Thymidylate kinase and a 70-residue minibinder: what each change did at the interface

The most distinctive residue of this site is a proline in a loop, followed at once by two lysines, so that a greasy patch sits directly beside strong positive charge. The target is thymidylate kinase from Straboviridae, an enzyme that phosphorylates dTMP in the synthesis of DNA precursors.

Target sequence: MARLILVEGPDNAGKTTFINRIRNIVNVEQLNFPKKTASGRFTIESRNEVAIFETMLEFLPTDKLFVLDRGYISNIVYGELRAMTPEQKDQVQVYREDFSRLIKNHDVYVVALTRNEITGAFEDDLISLSDGGFNKVIKLFEEEYKRFNIPYGKMLEHDENNNVLVATDLAVKLIVDISEEAQRF
Starting binder: RRRRRELFLVDAELEETEDGERVILYFLFTGEDGTERRIVVEVFISNDDDDDEVSEAVAAAAEEAKAAAQ

Computed backbone of the complex, before any changes:
């Protein structure tokens, strides 16, 4: 049984900033979800990424806390965004089963982030994906959080000068929760 | 207290080939003195392998990494 912090959300939702903060406060190591590199395309149609990651978890100590920057919920969201054939759509349901298996077999704390929709043209190239755009991705994350009954929130705010700020109340709550989880060893 | 020796599989990269995938596995090794190094093991996974066969290939790579860490 591994102990994981799964940090999920669309691009520019504050995932990296939050991960950097918790690494400065608690003793965690970072994992990466397996990914394809050589084709210039990430595909989620393969079962090998999940099988490898599940095996990775079997080799982890049970007395350490690990953080995963994206994985299972992102697989579902981008799978739903990209699925064009019936087989690909069926695969998205398999990804939901994969996530259900993860949370059944392991101690998983989900940091589920969202953000405001893009209202200007120049926030554009973060997700140059098929039709549906960045705002569809935001909605898809929120739909999956609701499906799994996962509390979620916005980490980033903008002040009157359009500076990006971390939402203090949410950040403090998450840091306290994670610090308590780290001390339960 | 002394730090324990630890070996974690922390990352993987997959490259498609004609007959399967070439998988590069990244292990993080932490020695008793707190030093860290990465150990890299390459495995091949056939298009015909099922999830159990993939898991066995990764497990064998982990044993190889343990031997390399000694």
């Amino acid at each position: 049984m591994a102990r994981l912090i799964l940090v999920e959300g669309p691009d520019n939702a504050g995932k990296t900033t939050f991960i950097n903060r918790i690494r400065n406060i608690v003793n965690v190591e970072q994992l990466n979800f397996p990914k394809k590199t050589a084709s210039g395309r990430f595909t989620i149609e393969s079962r090998n990424e999940v099988a490898i990651f599940e095996t990775m978890l079997e080799f982890l100590p049970t007395d350490k806390l690990f953080v995963l920057d994206r994985g299972y919920i992102s697989n579902i969201v981008y799978g739903e965004l990209r699925a064009m054939t019936p087989e690909q759509k069926d695969q998205v349901q398999v990804y939901r089963e994969d996530f259900s298996r993860l949370i059944k077999n392991h101690d998983v704390y989900v940091v589920a982030l969202t953000r405001n929709e893009i209202t200007g043209a120049f926030e554009d190239d973060l997700i140059s994906l098929s039709d549906g755009g960045f705002n569809k991705v935001i909605k898809l994350f929120e739909e999956e959080y609701k499906r799994f009954n996962i509390p979620y929130g916005k980490m980033l705010e903008h002040d009157e000068n359009n500076n990006v700020l971390v939402a203090t109340d949410l950040a403090v709550k998450l840091i306290v929760d994670i610090s308590e989880e780290a001390q339960r060893f | 207290r002394r730090r324990r020796r630890e070996l974690f599989l922390v990352d993987a990269e997959l490259e498609e080939t004609e007959d399967g995938e070439r998988v590069i596995l990244y292990f993080l090794f932490t020695g008793e003195d707190g030093t860290e190094r990465r150990i890299v093991v390459e495995v091949f996974i056939s298009n015909d392998d099922d999830d159990d066969e993939v898991s066995e290939a990764v497990a064998a790579a982990a044993e190889e990494a343990k031997a390399a860490a000694q």

That proline is the target's P34, and the lysines are K35 and K36. Around them lie the strand residues E29 to L31, the helix residues N48, I52, M56 and F59, and a second loop with L60, P61, D63 and K64. In the starting model, the binder's first strand ran along N32 to T37, with binder L14 packed on P34 and I52, while its helix lay over A51, T55 and F59. Nothing here was measured: the structures are computed, and each effect was derived by comparing how a structure prediction model scored the interfaces. Each variant below was compared with the reference, meaning the best design up to that point.

1. Swapped into the starting design, the paired V10->A and E63->F change was predicted to boost binding to the target. Position 10 is on the binder's first strand, where V10 had packed on the target's L31; A10 gave up that packing but kept the backbone pairing with N32. F63, on the helix, made no steady contact, as E63 had not. Binder F8 now reached L31 and L60, perhaps because the smaller A10 left L31 freer. The two edits were not separated, and both were carried forward.

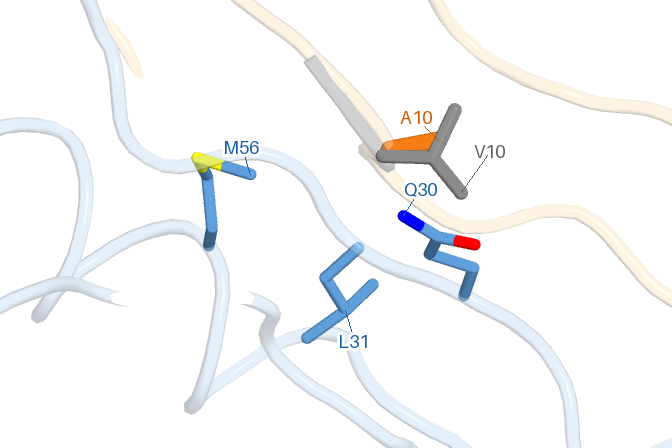
V10->A on the binder, with the old side chain in gray, the new one in orange and target residues Q30, L31 and M56 in blue. Only one of the repeated predictions is pictured each time, with dashes for its possible hydrogen bonds; the text counts only contacts that most of the models share.

2. The predicted outcome of E36->R for engagement of the target was an improvement. This residue is on the binder's third strand, opposite the target's E29. The original glutamate put two negative charges close together; R36 formed a salt bridge with E29 instead. Replacing repulsion with attraction is the likely reason. R36 joined the reference.

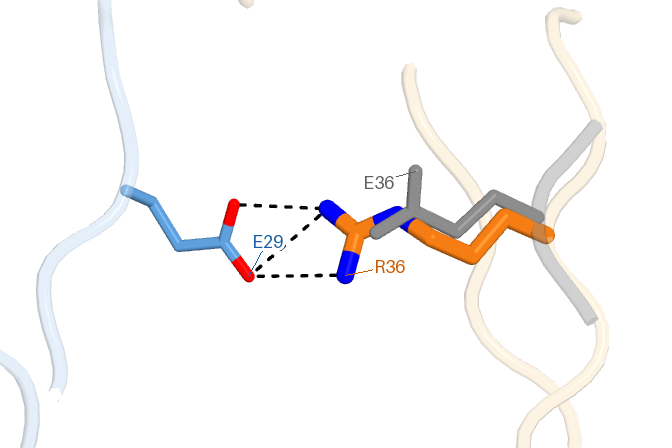
E36->R on the binder, beside target residue E29.

3. With the reference as the baseline, the triple edit L7->I, L14->Q and L25->F was predicted to lower affinity for the target by a wide margin. L14 had been packed on P34, N48, E49 and I52, while L7 had no steady contact and L25 only grazed I52. The model could not place this variant with confidence, so its contacts cannot be read. Polar glutamine in L14's greasy setting is a plausible cause, but the three edits came together. The reference stood.

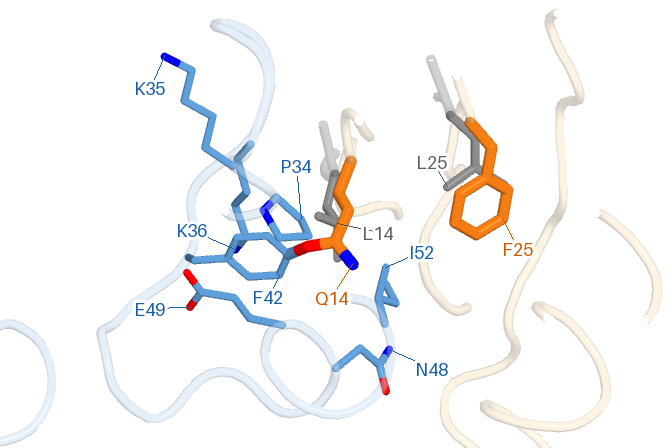
L14->Q and L25->F on the binder, with target residues P34, K35, K36, F42, N48, E49 and I52.

4. Swapped into the reference, the L14->Y change was predicted to impair binding to the target severely. Here position 14 was tested alone. Y14 kept the backbone pairing with K35 and T37 and gained a hydrogen bond to E49, but it lost the packing on P34 and I52. Nearby, binder E21 lost its salt bridge with K36. The larger, partly polar tyrosine probably could not replace leucine's compact greasy contact. The edit was dropped.

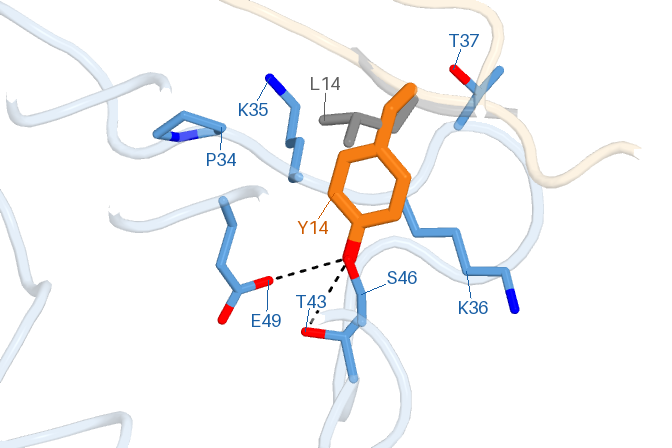
L14->Y on the binder, with target residues P34, K35, K36, T37, T43, S46 and E49.

5. The predicted outcome of A59->T for engagement of the target was no change. Binder residue 59 is on the helix, facing the target's own F59. Alanine packed on that ring, and so did threonine, which is only a little larger; that probably explains the level result. The reference kept A59.

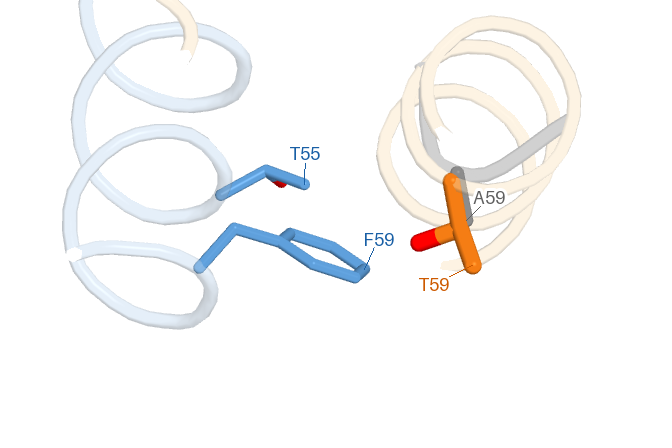
A59->T on the binder, with target residues T55 and F59.

6. With the reference as the baseline, F8->N was predicted to lower affinity for the target greatly. F8, on the first strand, had packed on E29, L31, L60 and F66. N8 touched only P61 and F66. A small polar side chain offers little to a largely greasy surface, which likely outweighed a new salt bridge between binder D51 and the target's R47. F8 stayed.

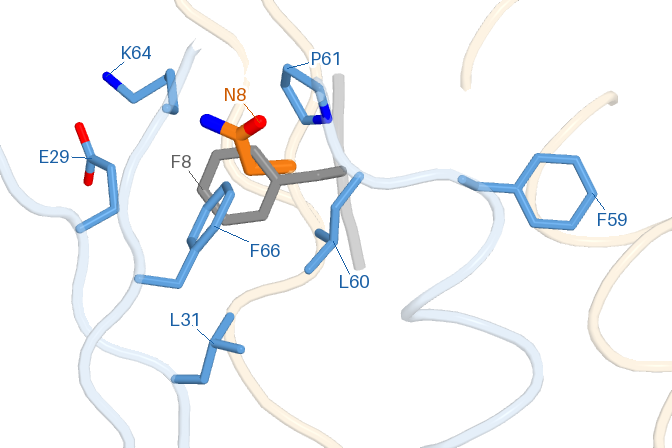
F8->N on the binder, with target residues E29, L31, F59, L60, P61, K64 and F66.

7. Swapped into the reference, the L9->F and A12->L pair was predicted to impair binding to the target strongly. L9 had packed on M56, and A12 had sat against P34 while pairing through its backbone with K35. The new pose was too uncertain to interpret. Both edits added bulk along the first strand, which may have been hard to accommodate, but neither can be singled out. The reference was unchanged.

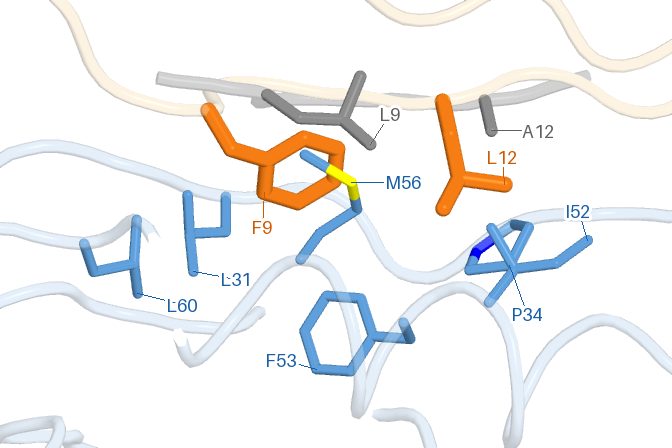
L9->F and A12->L on the binder, with target residues L31, P34, I52, F53, M56 and L60.

8. The predicted outcome of R4->L, V23->M and V54->W for engagement of the target was a heavy loss. R4 had formed a salt bridge with D63, V23 had packed on I52, and V54, on the helix, had packed on A51. No reliable pose emerged, so the contacts do not show which edit did the damage. Losing R4's charge opposite D63 is one possible contributor. None of the three was kept.

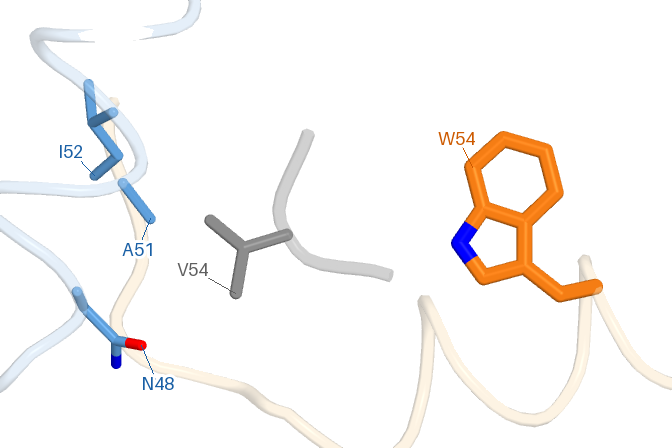
V54->W on the binder, laid onto the earlier design's pose, with target residues N48, A51 and I52.

9. With the reference as the baseline, R4->Q, L9->I and L28->F together were predicted to lower affinity for the target by a large amount. Q4 lost the salt bridge with D63, and binder E6 lost another with K64. I9 still packed on M56, whereas F28 gave up even the faint touch L28 had made on E29. The lost charge pairs offer a reasonable explanation, though the edits were made together. The reference held.

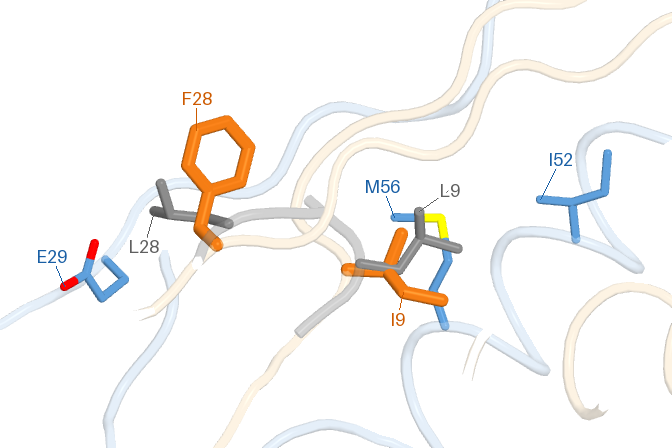
L9->I and L28->F on the binder, with target residues E29, I52 and M56.

10. Swapped into the reference, the L9->I change alone was predicted not to alter binding to the target. I9 packed on M56 just as L9 had, as might be expected of two greasy side chains of equal size. This edit is therefore unlikely to explain the previous variant's loss by itself. L9 remained in the reference.

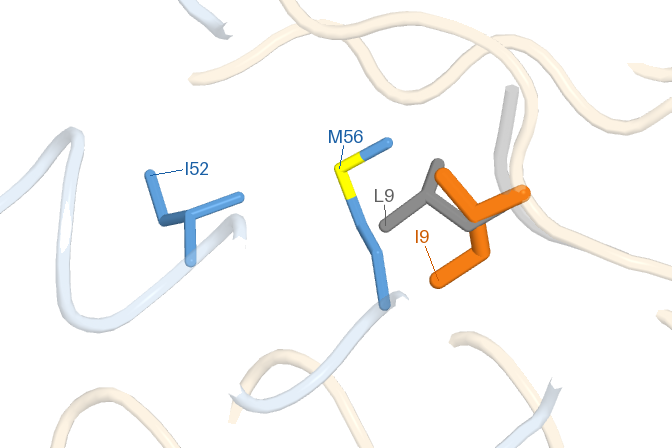
L9->I on the binder, with target residues I52 and M56.

11. The predicted outcome of A12->Y, E15->K and D51->N for engagement of the target was a large loss. Y12 gained plenty, touching F33, K35, E49, I52 and M56, yet the first strand lost backbone pairing at A10 with N32 and at L14 with K35. K15 made no steady contact, and N51 only brushed R47 and A51. The bulky tyrosine may have disturbed the strand, but the edits were not separated. All three were dropped.

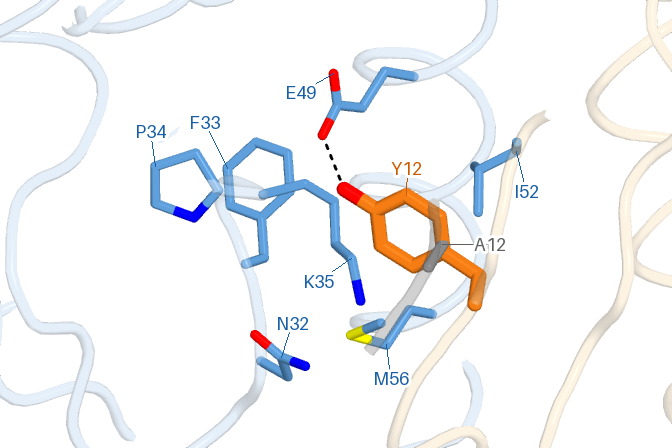
A12->Y on the binder, with target residues N32, F33, P34, K35, E49, I52 and M56.

12. With the reference as the baseline, E13->D with V23->P was predicted to lower affinity for the target sharply. E13 had barely met K35, while V23, on the second strand, had packed on I52. The pose was again too uncertain to read. Proline fits poorly within a strand, so P23 is the likelier culprit, though this pair does not prove it. Neither edit was retained.

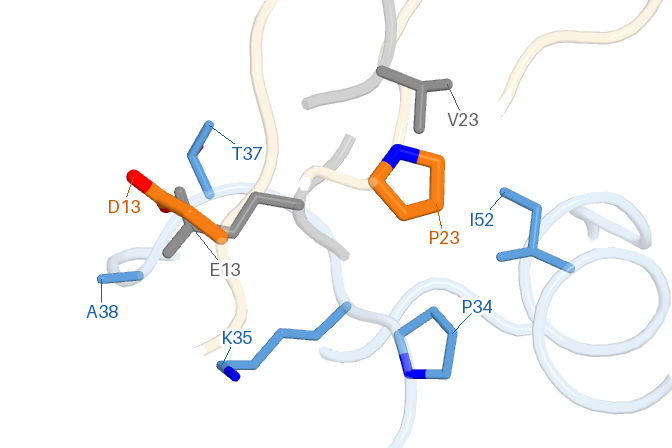
E13->D and V23->P on the binder, laid onto the earlier design's pose, with target residues P34, K35, T37, A38 and I52.

13. Swapped into the reference, the E15->D change was predicted not to alter binding to the target. Both side chains only grazed T37, and both carry a negative charge, so little was at stake. E15 stayed.

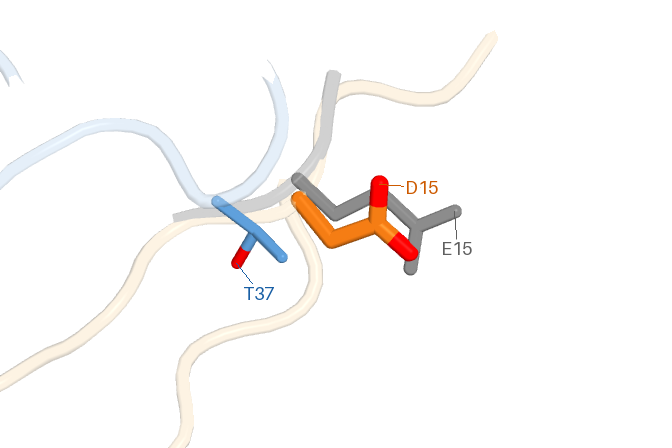
E15->D on the binder, with target residue T37.

14. The predicted outcome of I45->L for engagement of the target was a loss. I45, on the third strand, had packed on I52; L45 packed on N48 instead. Binder E16 also lost its packing and salt bridge with K36. Trading a greasy neighbor for a polar one probably contributed. I45 was kept.

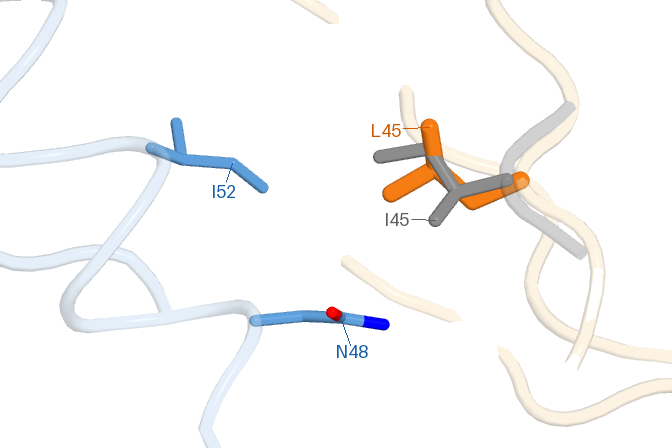
I45->L on the binder, with target residues N48 and I52.

15. With the reference as the baseline, R5->S and L9->I were predicted to keep affinity for the target at its existing level. Neither R5 nor S5 made a steady contact, and I9 again packed on M56. That fits the level result. Neither edit entered the reference.

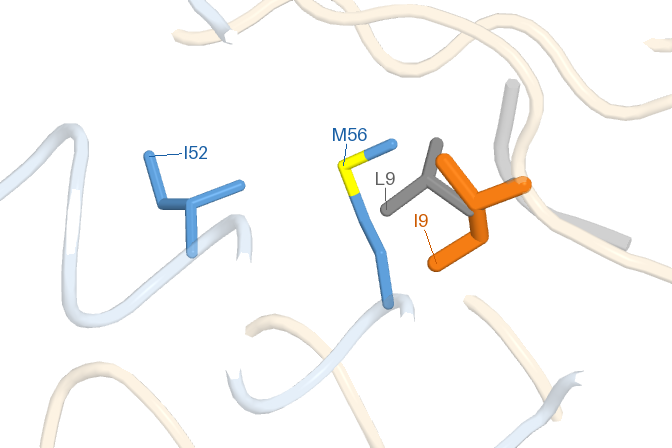
L9->I on the binder, with target residues I52 and M56.

16. Swapped into the reference, the F8->W, E13->Q and A62->Y change was predicted to boost binding to the target. W8 kept E29, L60 and F66 and added P61 and K64, though it gave up L31. On the helix, Y62 packed on the target's F59, and binder F63 now did too. Q13 made only faint contacts with K35 and T37. The added aromatic surface is the likely source of the gain. All three edits were carried forward.

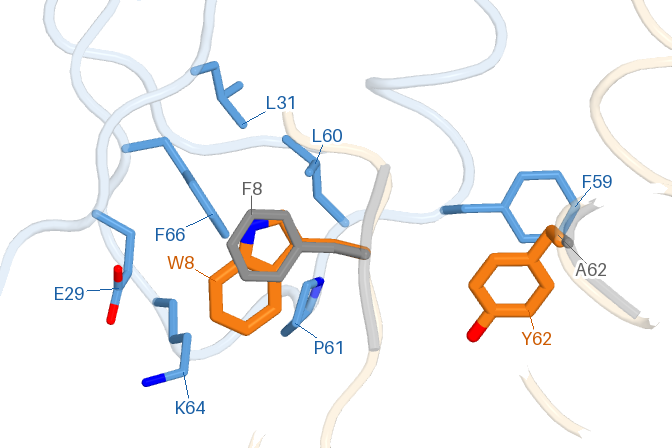
F8->W and A62->Y on the binder, with target residues E29, L31, F59, L60, P61, K64 and F66.

17. The predicted outcome of W8->F with Y62->A for engagement of the target was a loss. This variant reversed two of the last three edits and left Q13 in place. F8 regained L31 but lost K64; A62 still touched F59, while F63 no longer did. The two larger aromatics therefore appear to matter as a pair, though their separate shares remain unknown. W8 and Y62 stayed.

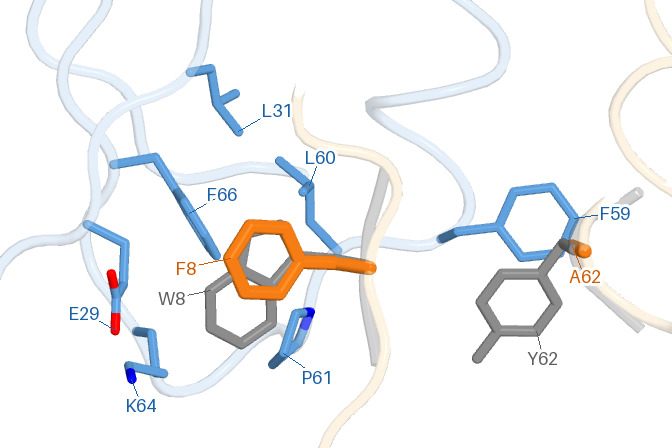
W8->F and Y62->A on the binder, with target residues E29, L31, F59, L60, P61, K64 and F66.

18. With the reference as the baseline, R36->K was predicted to keep affinity for the target unchanged. K36 of the binder held the same salt bridge with E29, which suggests that positive charge matters more here than the exact side chain. R36 was retained.

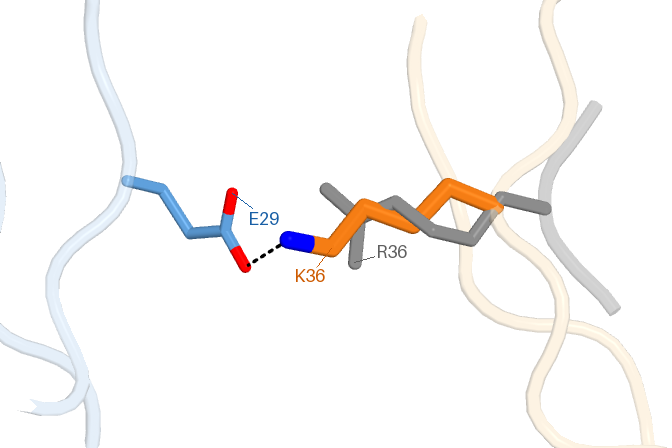
R36->K on the binder, beside target residue E29.

The best design overall was the variant from paragraph 16, predicted to bind far better than the start. It carries F8->W, V10->A, E13->Q, E36->R, A62->Y and E63->F.

Final binder: RRRRRELWLADAQLEETEDGERVILYFLFTGEDGTRRRIVVEVFISNDDDDDEVSEAVAAAYFEAKAAAQ

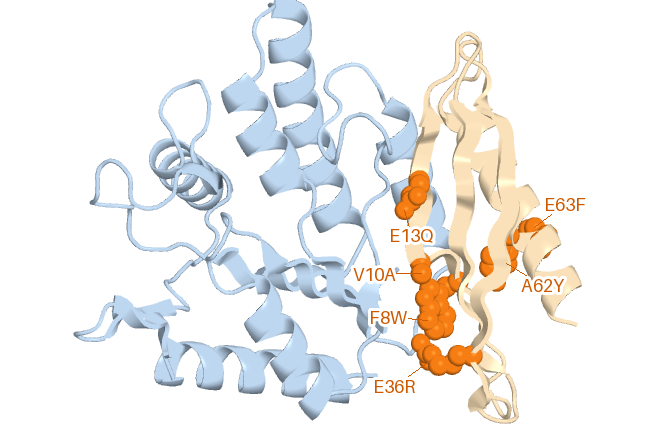
The whole final complex, with the target in pale blue, the binder in pale orange and the side chains that differ from the start as orange spheres.

What this target wants from a binder, as far as the predictions go, is a first strand paired with N32 to T37 and greasy side chains on either side. They favor leucine at 14, against P34 and I52; tyrosine there was costly on its own. At 8 they favor a large aromatic over a small polar residue, with tryptophan best supported alongside Y62. Position 9 accepts leucine or isoleucine against M56, and 45 favors isoleucine over leucine. Position 12 is best left small, since both larger residues failed, though always in company. Alanine at 10 was compatible with a gain, but was never tested alone.

Charge should be matched. Binder position 36 wants a positive side chain facing E29, and acidic E16 and E21 suit the target's K36, although neither was itself varied. Keeping R4 opposite D63 looks prudent, but its role was not isolated. On the helix, aromatics at 62 and 63 can cover the target's F59, while 59 tolerates alanine or threonine. The changes to avoid are polar or oversized replacements in the greasy contacts, like charges facing each other, and, more tentatively, proline in the second strand.